# Editing a nanobody against a bacterial nucleotidyltransferase domain-containing protein

The target was a bacterial nucleotidyltransferase domain-containing protein: MMITQKQIEEIIDRISSHFKPSKIILFGSYGEGVPTPDSDLDLLVVVKDSDQPRYKRAREIRKLLWGIIDIPKDILVYTQEEIGEWKGVKEAFITSVLEKGKIVYEN

The starting nanobody, numbered sequentially along its chain, was: QLQLVESGGGLVQAGGSMRLSCAASGFDILLSMGWHRQAPGKQRELVAKIIFGRTYYDDSVKGRFTISRDNTKNTVYLQMNSLKVEDTAVYYCAAEELLVGGNELYWGQGTQVTVSS

Folding the sequences together gives this model.
Amino acid sequence: MMITQKQIEEIIDRISSHFKPSKIILFGSYGEGVPTPDSDLDLLVVVKDSDQPRYKRAREIRKLLWGIIDIPKDILVYTQEEIGEWKGVKEAFITSVLEKGKIVYEN
Amino acid sequence: QLQLVESGGGLVQAGGSMRLSCAASGFDILLSMGWHRQAPGKQRELVAKIIFGRTYYDDSVKGRFTISRDNTKNTVYLQMNSLKVEDTAVYYCAAEELLVGGNELYWGQGTQVTVSS
Repeated sequence: MMITQKQIEEIIDRISSHFKPSKIILFGSYGEGVPTPDSDLDLLVVVKDSDQPRYKRAREIRKLLWGIIDIPKDILVYTQEEIGEWKGVKEAFITSVLEKGKIVYEN
Repeated sequence: QLQLVESGGGLVQAGGSMRLSCAASGFDILLSMGWHRQAPGKQRELVAKIIFGRTYYDDSVKGRFTISRDNTKNTVYLQMNSLKVEDTAVYYCAAEELLVGGNELYWGQGTQVTVSS
């Protein structure tokens, strides 16, 4: 099942209203323009700071999006500092997301 | 066929107002639409853009320019108030599709805005 423009806009509005991120980046097959009906919705949410571990941040966003769409989602929530700190360890992945992803929200 | 059609440019006195329009056709899902400008001898620079209904402005135009979008017509507008001579440039409409690979902008032909003192 392919996601619609209206669904993407609603997801971005919901996340941005609650968490006020600095960026939301669509990556993976949707971000690269080659989605299939079984593609996940892959989102990187960049926040200024957080006192929660990443898995809890992602869980909060998944709870926020409950019931909006019925497609698989891969949600990553990083702080600006973590982007810098983790660059060497996850260089190819994070670099790829930042280079090839589509910025769908920017504060 | 993808098209961006700009209108509304021309000559205006400093302190005056002008409205630019850009109509998009042939696009699937538009991620963003916006305006860039290029003054003589300078690089093209972002003026304002809309990403999914959210507006972004260059600091030099905040409070003077307003970007808006009519989704029923796939048209973006730039309302320019309190114009200054330094706003003189060719203004280009730009658009980006969501589900097309790469981060390339599609460009209009440009419309000249000239602000006289």

Every structure described here, and every gain, loss or lack of change in affinity, was computed rather than measured.

Step 1. The edit was D to Y at position 28, in the nanobody's CDR1, where the aspartate had no consistent contact with the target. This was expected to enhance affinity, and the variant became the parent sequence. Y28 lay against target M2 and hydrogen-bonded to the backbone of target I3, while nanobody I29 gained contacts with target I3, T4 and I8. The ring probably anchored CDR1 to the target's N-terminal segment, outweighing losses elsewhere, including a hydrogen bond to target S16.

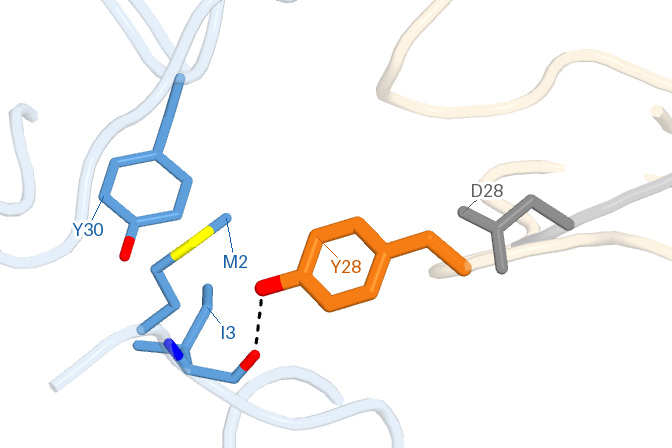
D to Y at position 28, with the old side chain in gray, the new one in orange, and target M2, I3 and Y30 in blue. These views use one predicted model apiece and draw its polar contacts as dashes; the text counts only contacts that most of the models share.

Step 2. In CDR3, L to K at position 98 replaced a leucine that rested on target Y30. The edit was expected to reduce affinity sharply and was discarded. No reliable binding arrangement emerged for the variant. A likely reason was the cost of placing a charged amine in a hydrophobic contact.

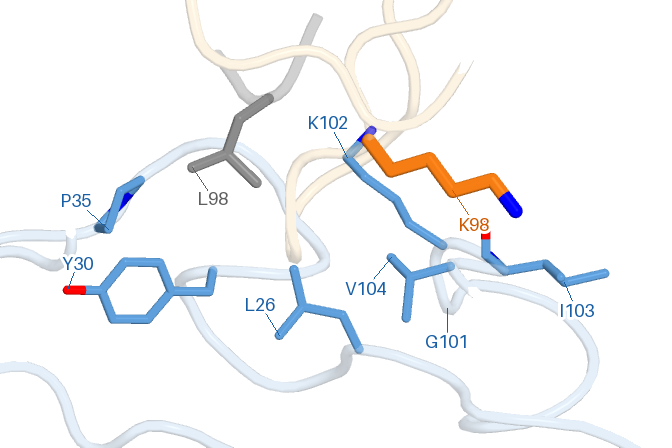
L to K at position 98, superimposed on the parent's pose, near target L26, Y30, P35 and K102.

Step 3. G to Q at position 102 changed a CDR3 glycine whose backbone hydrogen-bonded to target K102. Reduced affinity was expected, so the parent sequence stood. The glutamine only grazed target K102, and the backbone bonds from nanobody positions 100 and 102 disappeared, although L98 formed one instead. Glycine may have allowed a loop shape that glutamine could not easily adopt.

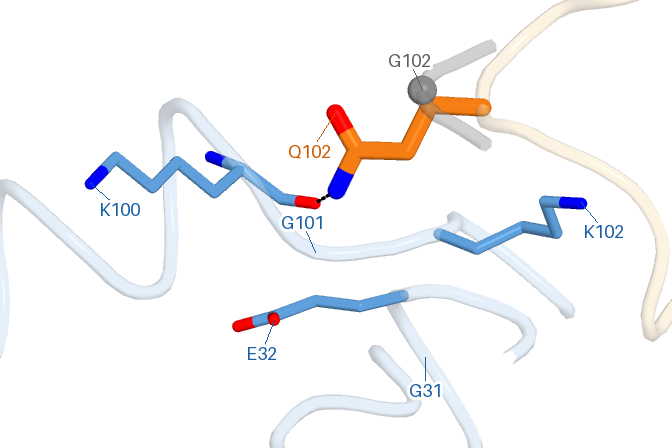
G to Q at position 102, near target G31, E32 and K102.

Step 4. Y to L at position 28 was paired with Y to G at position 56, in CDR2. Y28 had engaged target M2 and I3, while Y56 had leaned on target E106 and bonded to its backbone. The pair was expected to reduce affinity and was dropped. L28 merely brushed target Q5, G56 made no lasting contact, and nanobody I29 lost target I3 and I8. Either missing tyrosine could have been responsible.

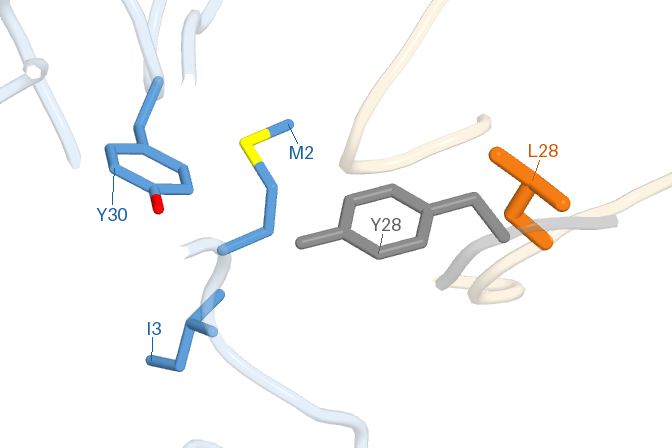
Y to L at position 28, with target M2, I3 and Y30.

Step 5. CDR3 received L to K at position 99 and G to I at position 101. The leucine had sat against target P35, and the glycine had scarcely reached target E32. Together the edits were expected to enhance affinity, and both entered the parent sequence. K99 kept the P35 contact, presumably through its hydrocarbon stem, and I101 settled against target V34. That added hydrophobic contact was a plausible source of the gain, but neither edit was tested alone.

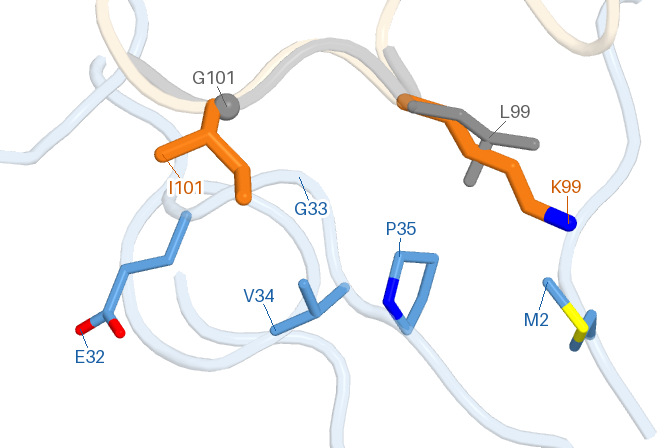
L to K at position 99 and G to I at position 101, with target M2 and E32 through P35.

Step 6. Y to A at position 28 came with I to T at position 29. In the parent sequence, Y28 met target M2 and I3, and I29 nestled among target I3, T4, Q5 and I8. A large reduction in affinity was expected, and neither edit was kept. The variant could not be placed on the target with confidence. Shrinking both CDR1 side chains probably removed too much nonpolar surface, though their separate effects were unresolved.

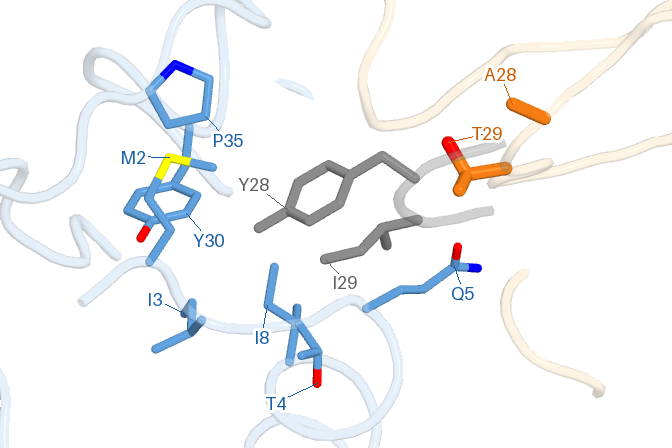
Y to A at position 28 and I to T at position 29, beside target M2 through Q5 and I8.

Step 7. I to W at position 29 altered the same isoleucine alone, at its contact with target I3, T4, Q5 and I8. It was expected to reduce affinity greatly, so isoleucine stayed. The modelled complex was too uncertain to yield contacts. Tryptophan is also hydrophobic, but its broad rings may not have fitted where the target's N-terminal loop met a helix.

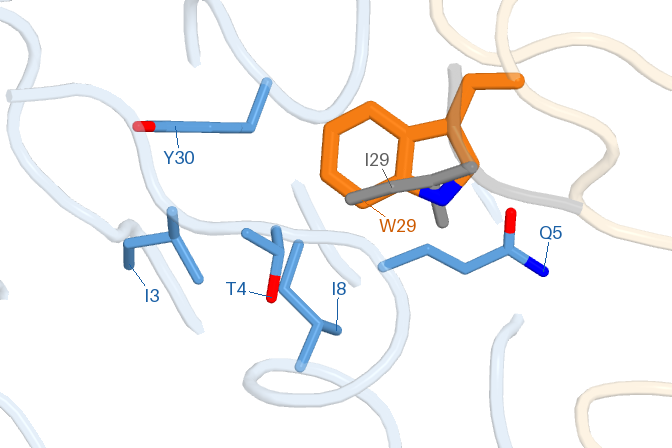
I to W at position 29, among target I3, T4, Q5, I8 and Y30.

Step 8. This step combined I to Q at position 29 with V to N at position 100. I29 had occupied the patch around target I3 and I8, and V100, in CDR3, had bonded through its backbone to target K102. The combination was expected to reduce affinity steeply and was set aside. No dependable pose was found. A polar amide may have suited the patch at position 29 poorly, but the asparagine could also have disturbed CDR3.

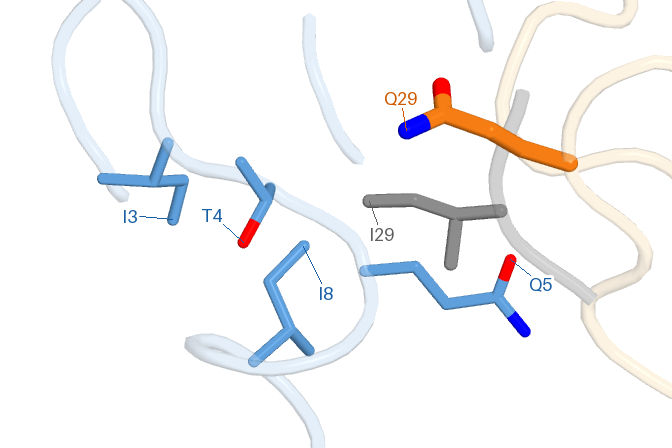
I to Q at position 29, facing target I3, T4, Q5 and I8.

Step 9. Y to L at position 28 was made alone, removing the ring that touched target M2 and the hydrogen bond to the backbone of target I3. Much lower affinity was expected, and the parent sequence kept its tyrosine. The variant had no convincing placement on the target, suggesting that hydrophobic character alone was insufficient here. The contacts did not explain why the loss exceeded that in step 4, which used an earlier parent.

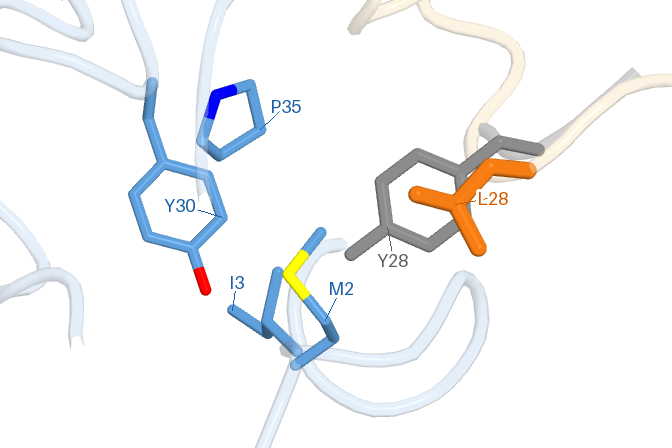
Y to L at position 28, near target M2, I3, Y30 and P35.

Step 10. R to Y at position 54, in CDR2, accompanied I to E at position 101, in CDR3. The arginine had lain along target Y105 and the isoleucine against target V34. These edits were expected to reduce affinity markedly and were rejected. Y54 rested on target E106, nanobody Y56 lost its bond to that residue's backbone, and E101 only skimmed target E32 and G33. Losing the V34 contact and bringing like charges together probably hurt, although position 54 may have contributed.

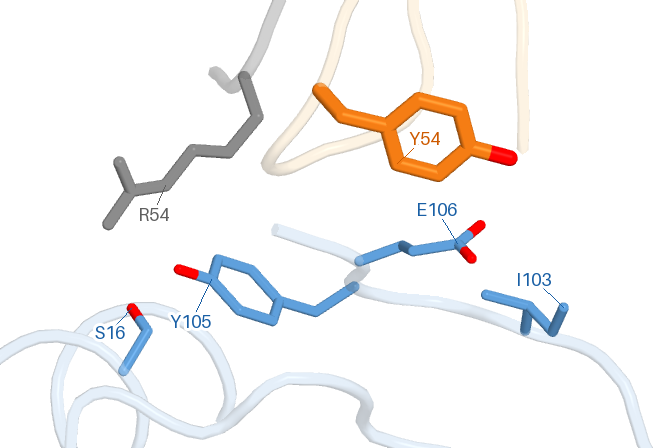
R to Y at position 54, with target S16, I103, Y105 and E106.

Step 11. F to Y at position 52 added a hydroxyl to a CDR2 ring that contacted target I8, E9, I12 and V104. The edit was expected to enhance affinity and was carried into the parent sequence. Y52 hydrogen-bonded to target Q5 and E9, gave up I8, and added Y105. The backbones of nanobody Y52 and R54 paired with that of target E106, and nanobody I51 reached target I103, though R54 and Y56 lost earlier contacts. Tyrosine apparently suited a site between helix and strand that offered both nonpolar surface and polar partners.

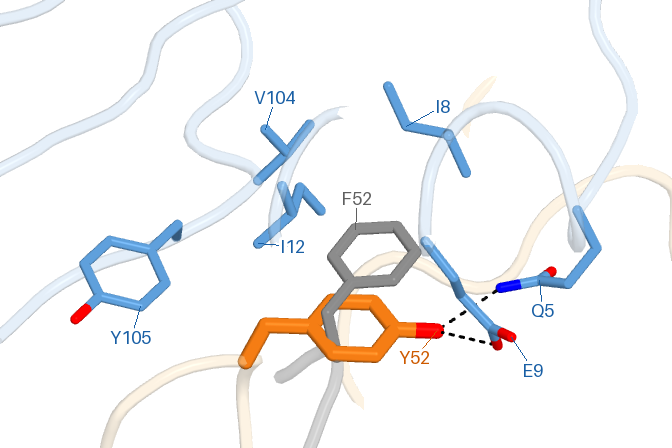
F to Y at position 52, among target Q5, I8, E9, I12, V104 and Y105.

Step 12. I to R at position 51 replaced a CDR2 isoleucine lying against the target's strand residues I103 and V104. Affinity was expected to be greatly reduced, and the edit was not retained. R51 hydrogen-bonded to the backbone of target I103 but lost the packing, and nanobody L98 parted from target K102. The new bond seemingly did not repay the lost nonpolar contact and the cost of an unpaired charge.

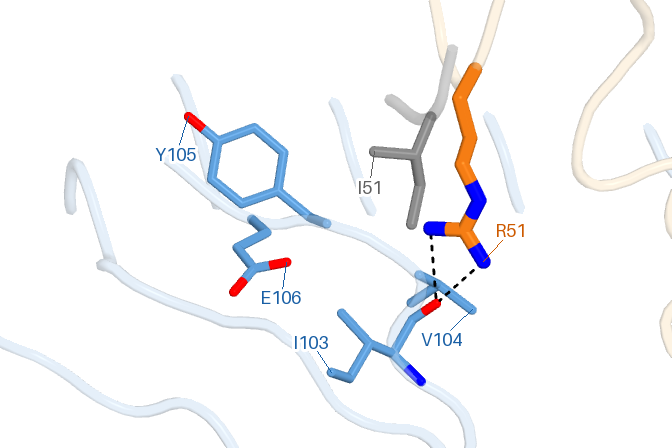
I to R at position 51, beside target I103 through E106.

Step 13. I to R at position 51 was next combined with E to D at position 97, in CDR3. I51 had covered target I103 and V104, whereas E97 had only a glancing contact with target K102. The pair was expected to reduce affinity severely and was discarded. R51 again bonded to the target I103 backbone, D97 had no stable partner, and nanobody Y52 lost its bonds to target Q5 and E9. Given step 12, the arginine was probably enough to explain the decline.

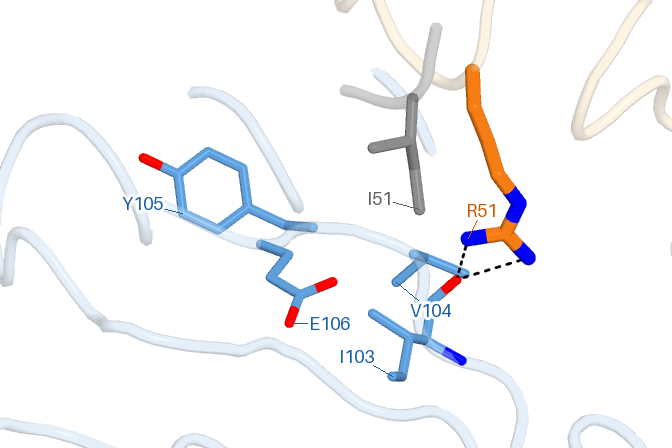
I to R at position 51, with target I103, V104, Y105 and E106.

Step 14. Y to W at position 28 enlarged the aromatic residue that lay on target M2 and I3 and bonded to the I3 backbone. This was expected to reduce affinity substantially, so tyrosine remained. W28 kept the hydrogen bond and touched target M2, Y30 and P35. Nanobody K99 lost target P35, while R54 gained a salt bridge to target E106. The larger ring may have crowded CDR3, but the contacts did not account for so large a loss.

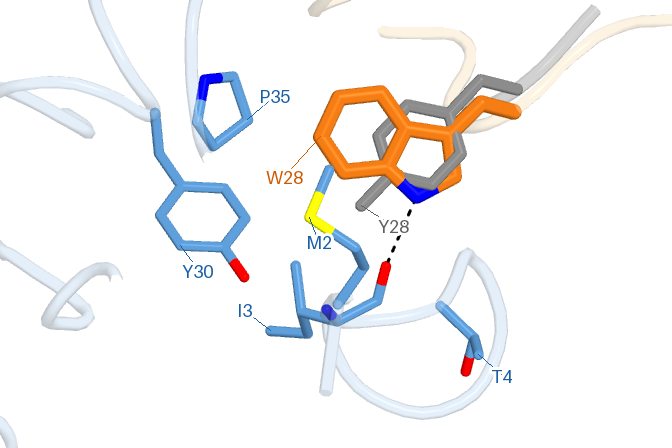
Y to W at position 28, surrounded by target M2, I3, T4, Y30 and P35.

Step 15. I to P at position 51 exchanged the side chain resting on target I103 and V104 for a compact ring. The expected effect was reduced affinity, and the parent sequence was unchanged. P51 made no persistent contact, and nanobody R54 and L98 also lost packing. Proline probably reached the strand poorly and may have constrained the CDR2 backbone.

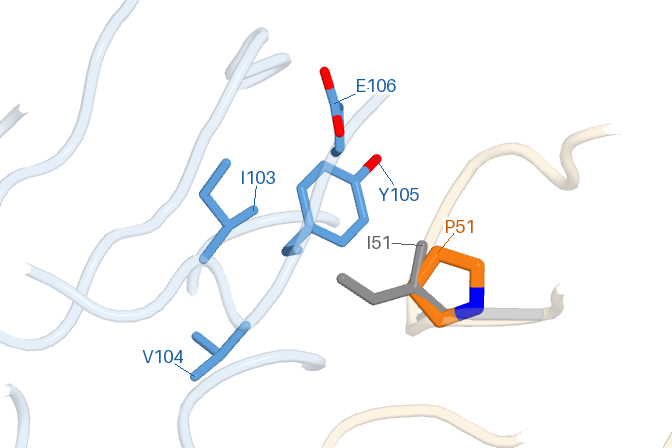
I to P at position 51, next to target I103 through E106.

Step 16. V to Y at position 100 and I to Y at position 101 changed neighboring CDR3 residues. The V100 backbone had bonded to target K102, and I101 had touched target V34. The edits were expected to reduce affinity by a wide margin and were dropped. No trustworthy complex was obtained. Adjacent aromatic rings may have been too bulky for this loop, though neither could be singled out.

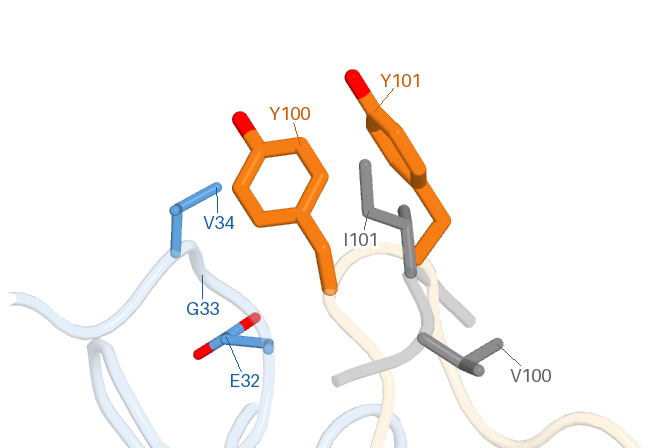
V to Y at position 100 and I to Y at position 101, near target E32, G33 and V34.

Step 17. E to D at position 97, now alone, shortened the side chain that just reached target K102. It was expected to leave affinity about the same and was not adopted. D97 had no regular contact, and nanobody L30 and Y52 lost their hydrogen bonds to target Q5. Those bonds therefore seemed to matter little, and the result supported arginine as the main liability in step 13.

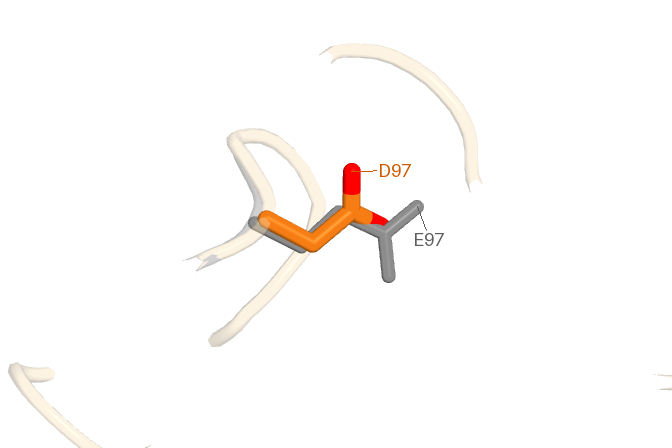
E to D at position 97, with no target residue near enough to be drawn.

Step 18. R to G at position 54 removed the side chain of a CDR2 residue that leaned on target E106 and paired with its backbone. Essentially unchanged affinity was expected, and the parent sequence kept arginine. G54 made only faint contact with target E106, and nanobody L98 lost target K102. The arginine side chain appeared to contribute little overall.

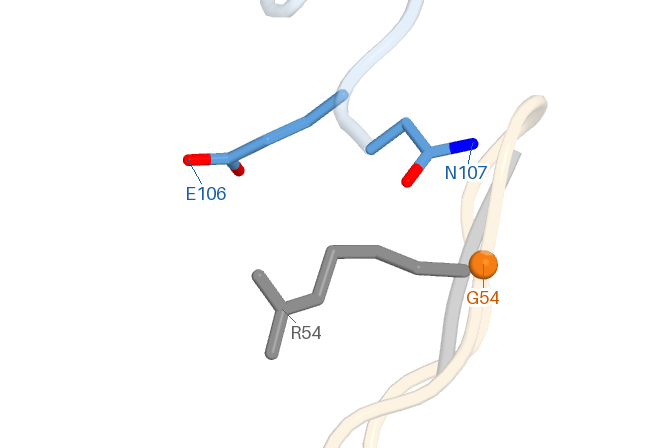
R to G at position 54, beside target E106 and N107.

Step 19. I to R at position 51 was joined by Y to E at position 56. I51 had pressed against target I103 and V104, and Y56 had hydrogen-bonded to target E106. The expected effect on affinity was roughly neutral, and neither edit was carried forward. R51 bonded to and packed against target I103, and both R51 and nanobody R54 formed salt bridges with target E106. E56 had no sustained target contact, yet offset the penalty seen in step 12, perhaps by balancing or orienting the arginine's charge.

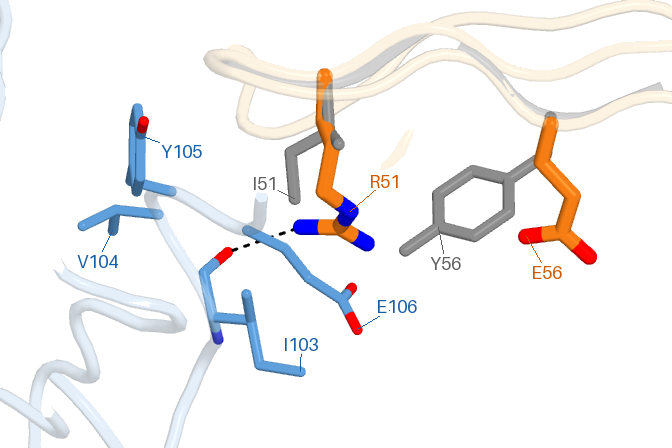
I to R at position 51 and Y to E at position 56, with target I103 through E106.

The best design overall was the parent sequence established in step 11: QLQLVESGGGLVQAGGSMRLSCAASGFYILLSMGWHRQAPGKQRELVAKIIYGRTYYDDSVKGRFTISRDNTKNTVYLQMNSLKVEDTAVYYCAAEELKVIGNELYWGQGTQVTVSS

It carried D to Y at position 28, F to Y at position 52, L to K at position 99 and G to I at position 101. Together these edits were expected to enhance affinity greatly over the starting nanobody, and the interface was predicted with moderate confidence.

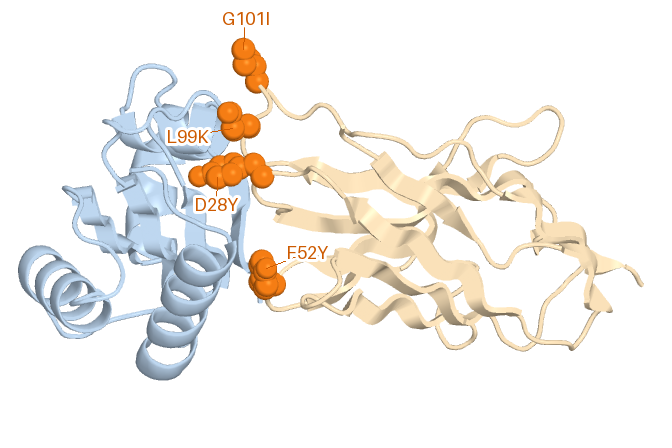
The whole final complex, with the target in pale blue, the nanobody in pale orange, and side chains that differ from the start as orange spheres.

Against the target's N-terminal segment, the predictions favored tyrosine at nanobody position 28 and isoleucine at 29. Fit seemed to matter more than bulk, since tryptophan fared badly at both, as did leucine at 28. In CDR2, they favored tyrosine at 52, bridging the target's helix and strand, and isoleucine at 51 against target I103 and V104. Proline at 51 was disfavored, and arginine was tolerated only alongside glutamate at 56.

In CDR3, the predictions favored leucine at 98 against target L26 and Y30, and glycine at 102, whose backbone joined that of V100 in holding target K102. Lysine at 99 and isoleucine at 101 were favored as a pair, over target P35 and V34. They argued against lysine at 98, glutamine at 102 and paired tyrosines at 100 and 101, and less directly against an acidic residue at 101. Nanobody positions 54 and 97 appeared more forgiving, accepting glycine and aspartate respectively with little change in predicted affinity.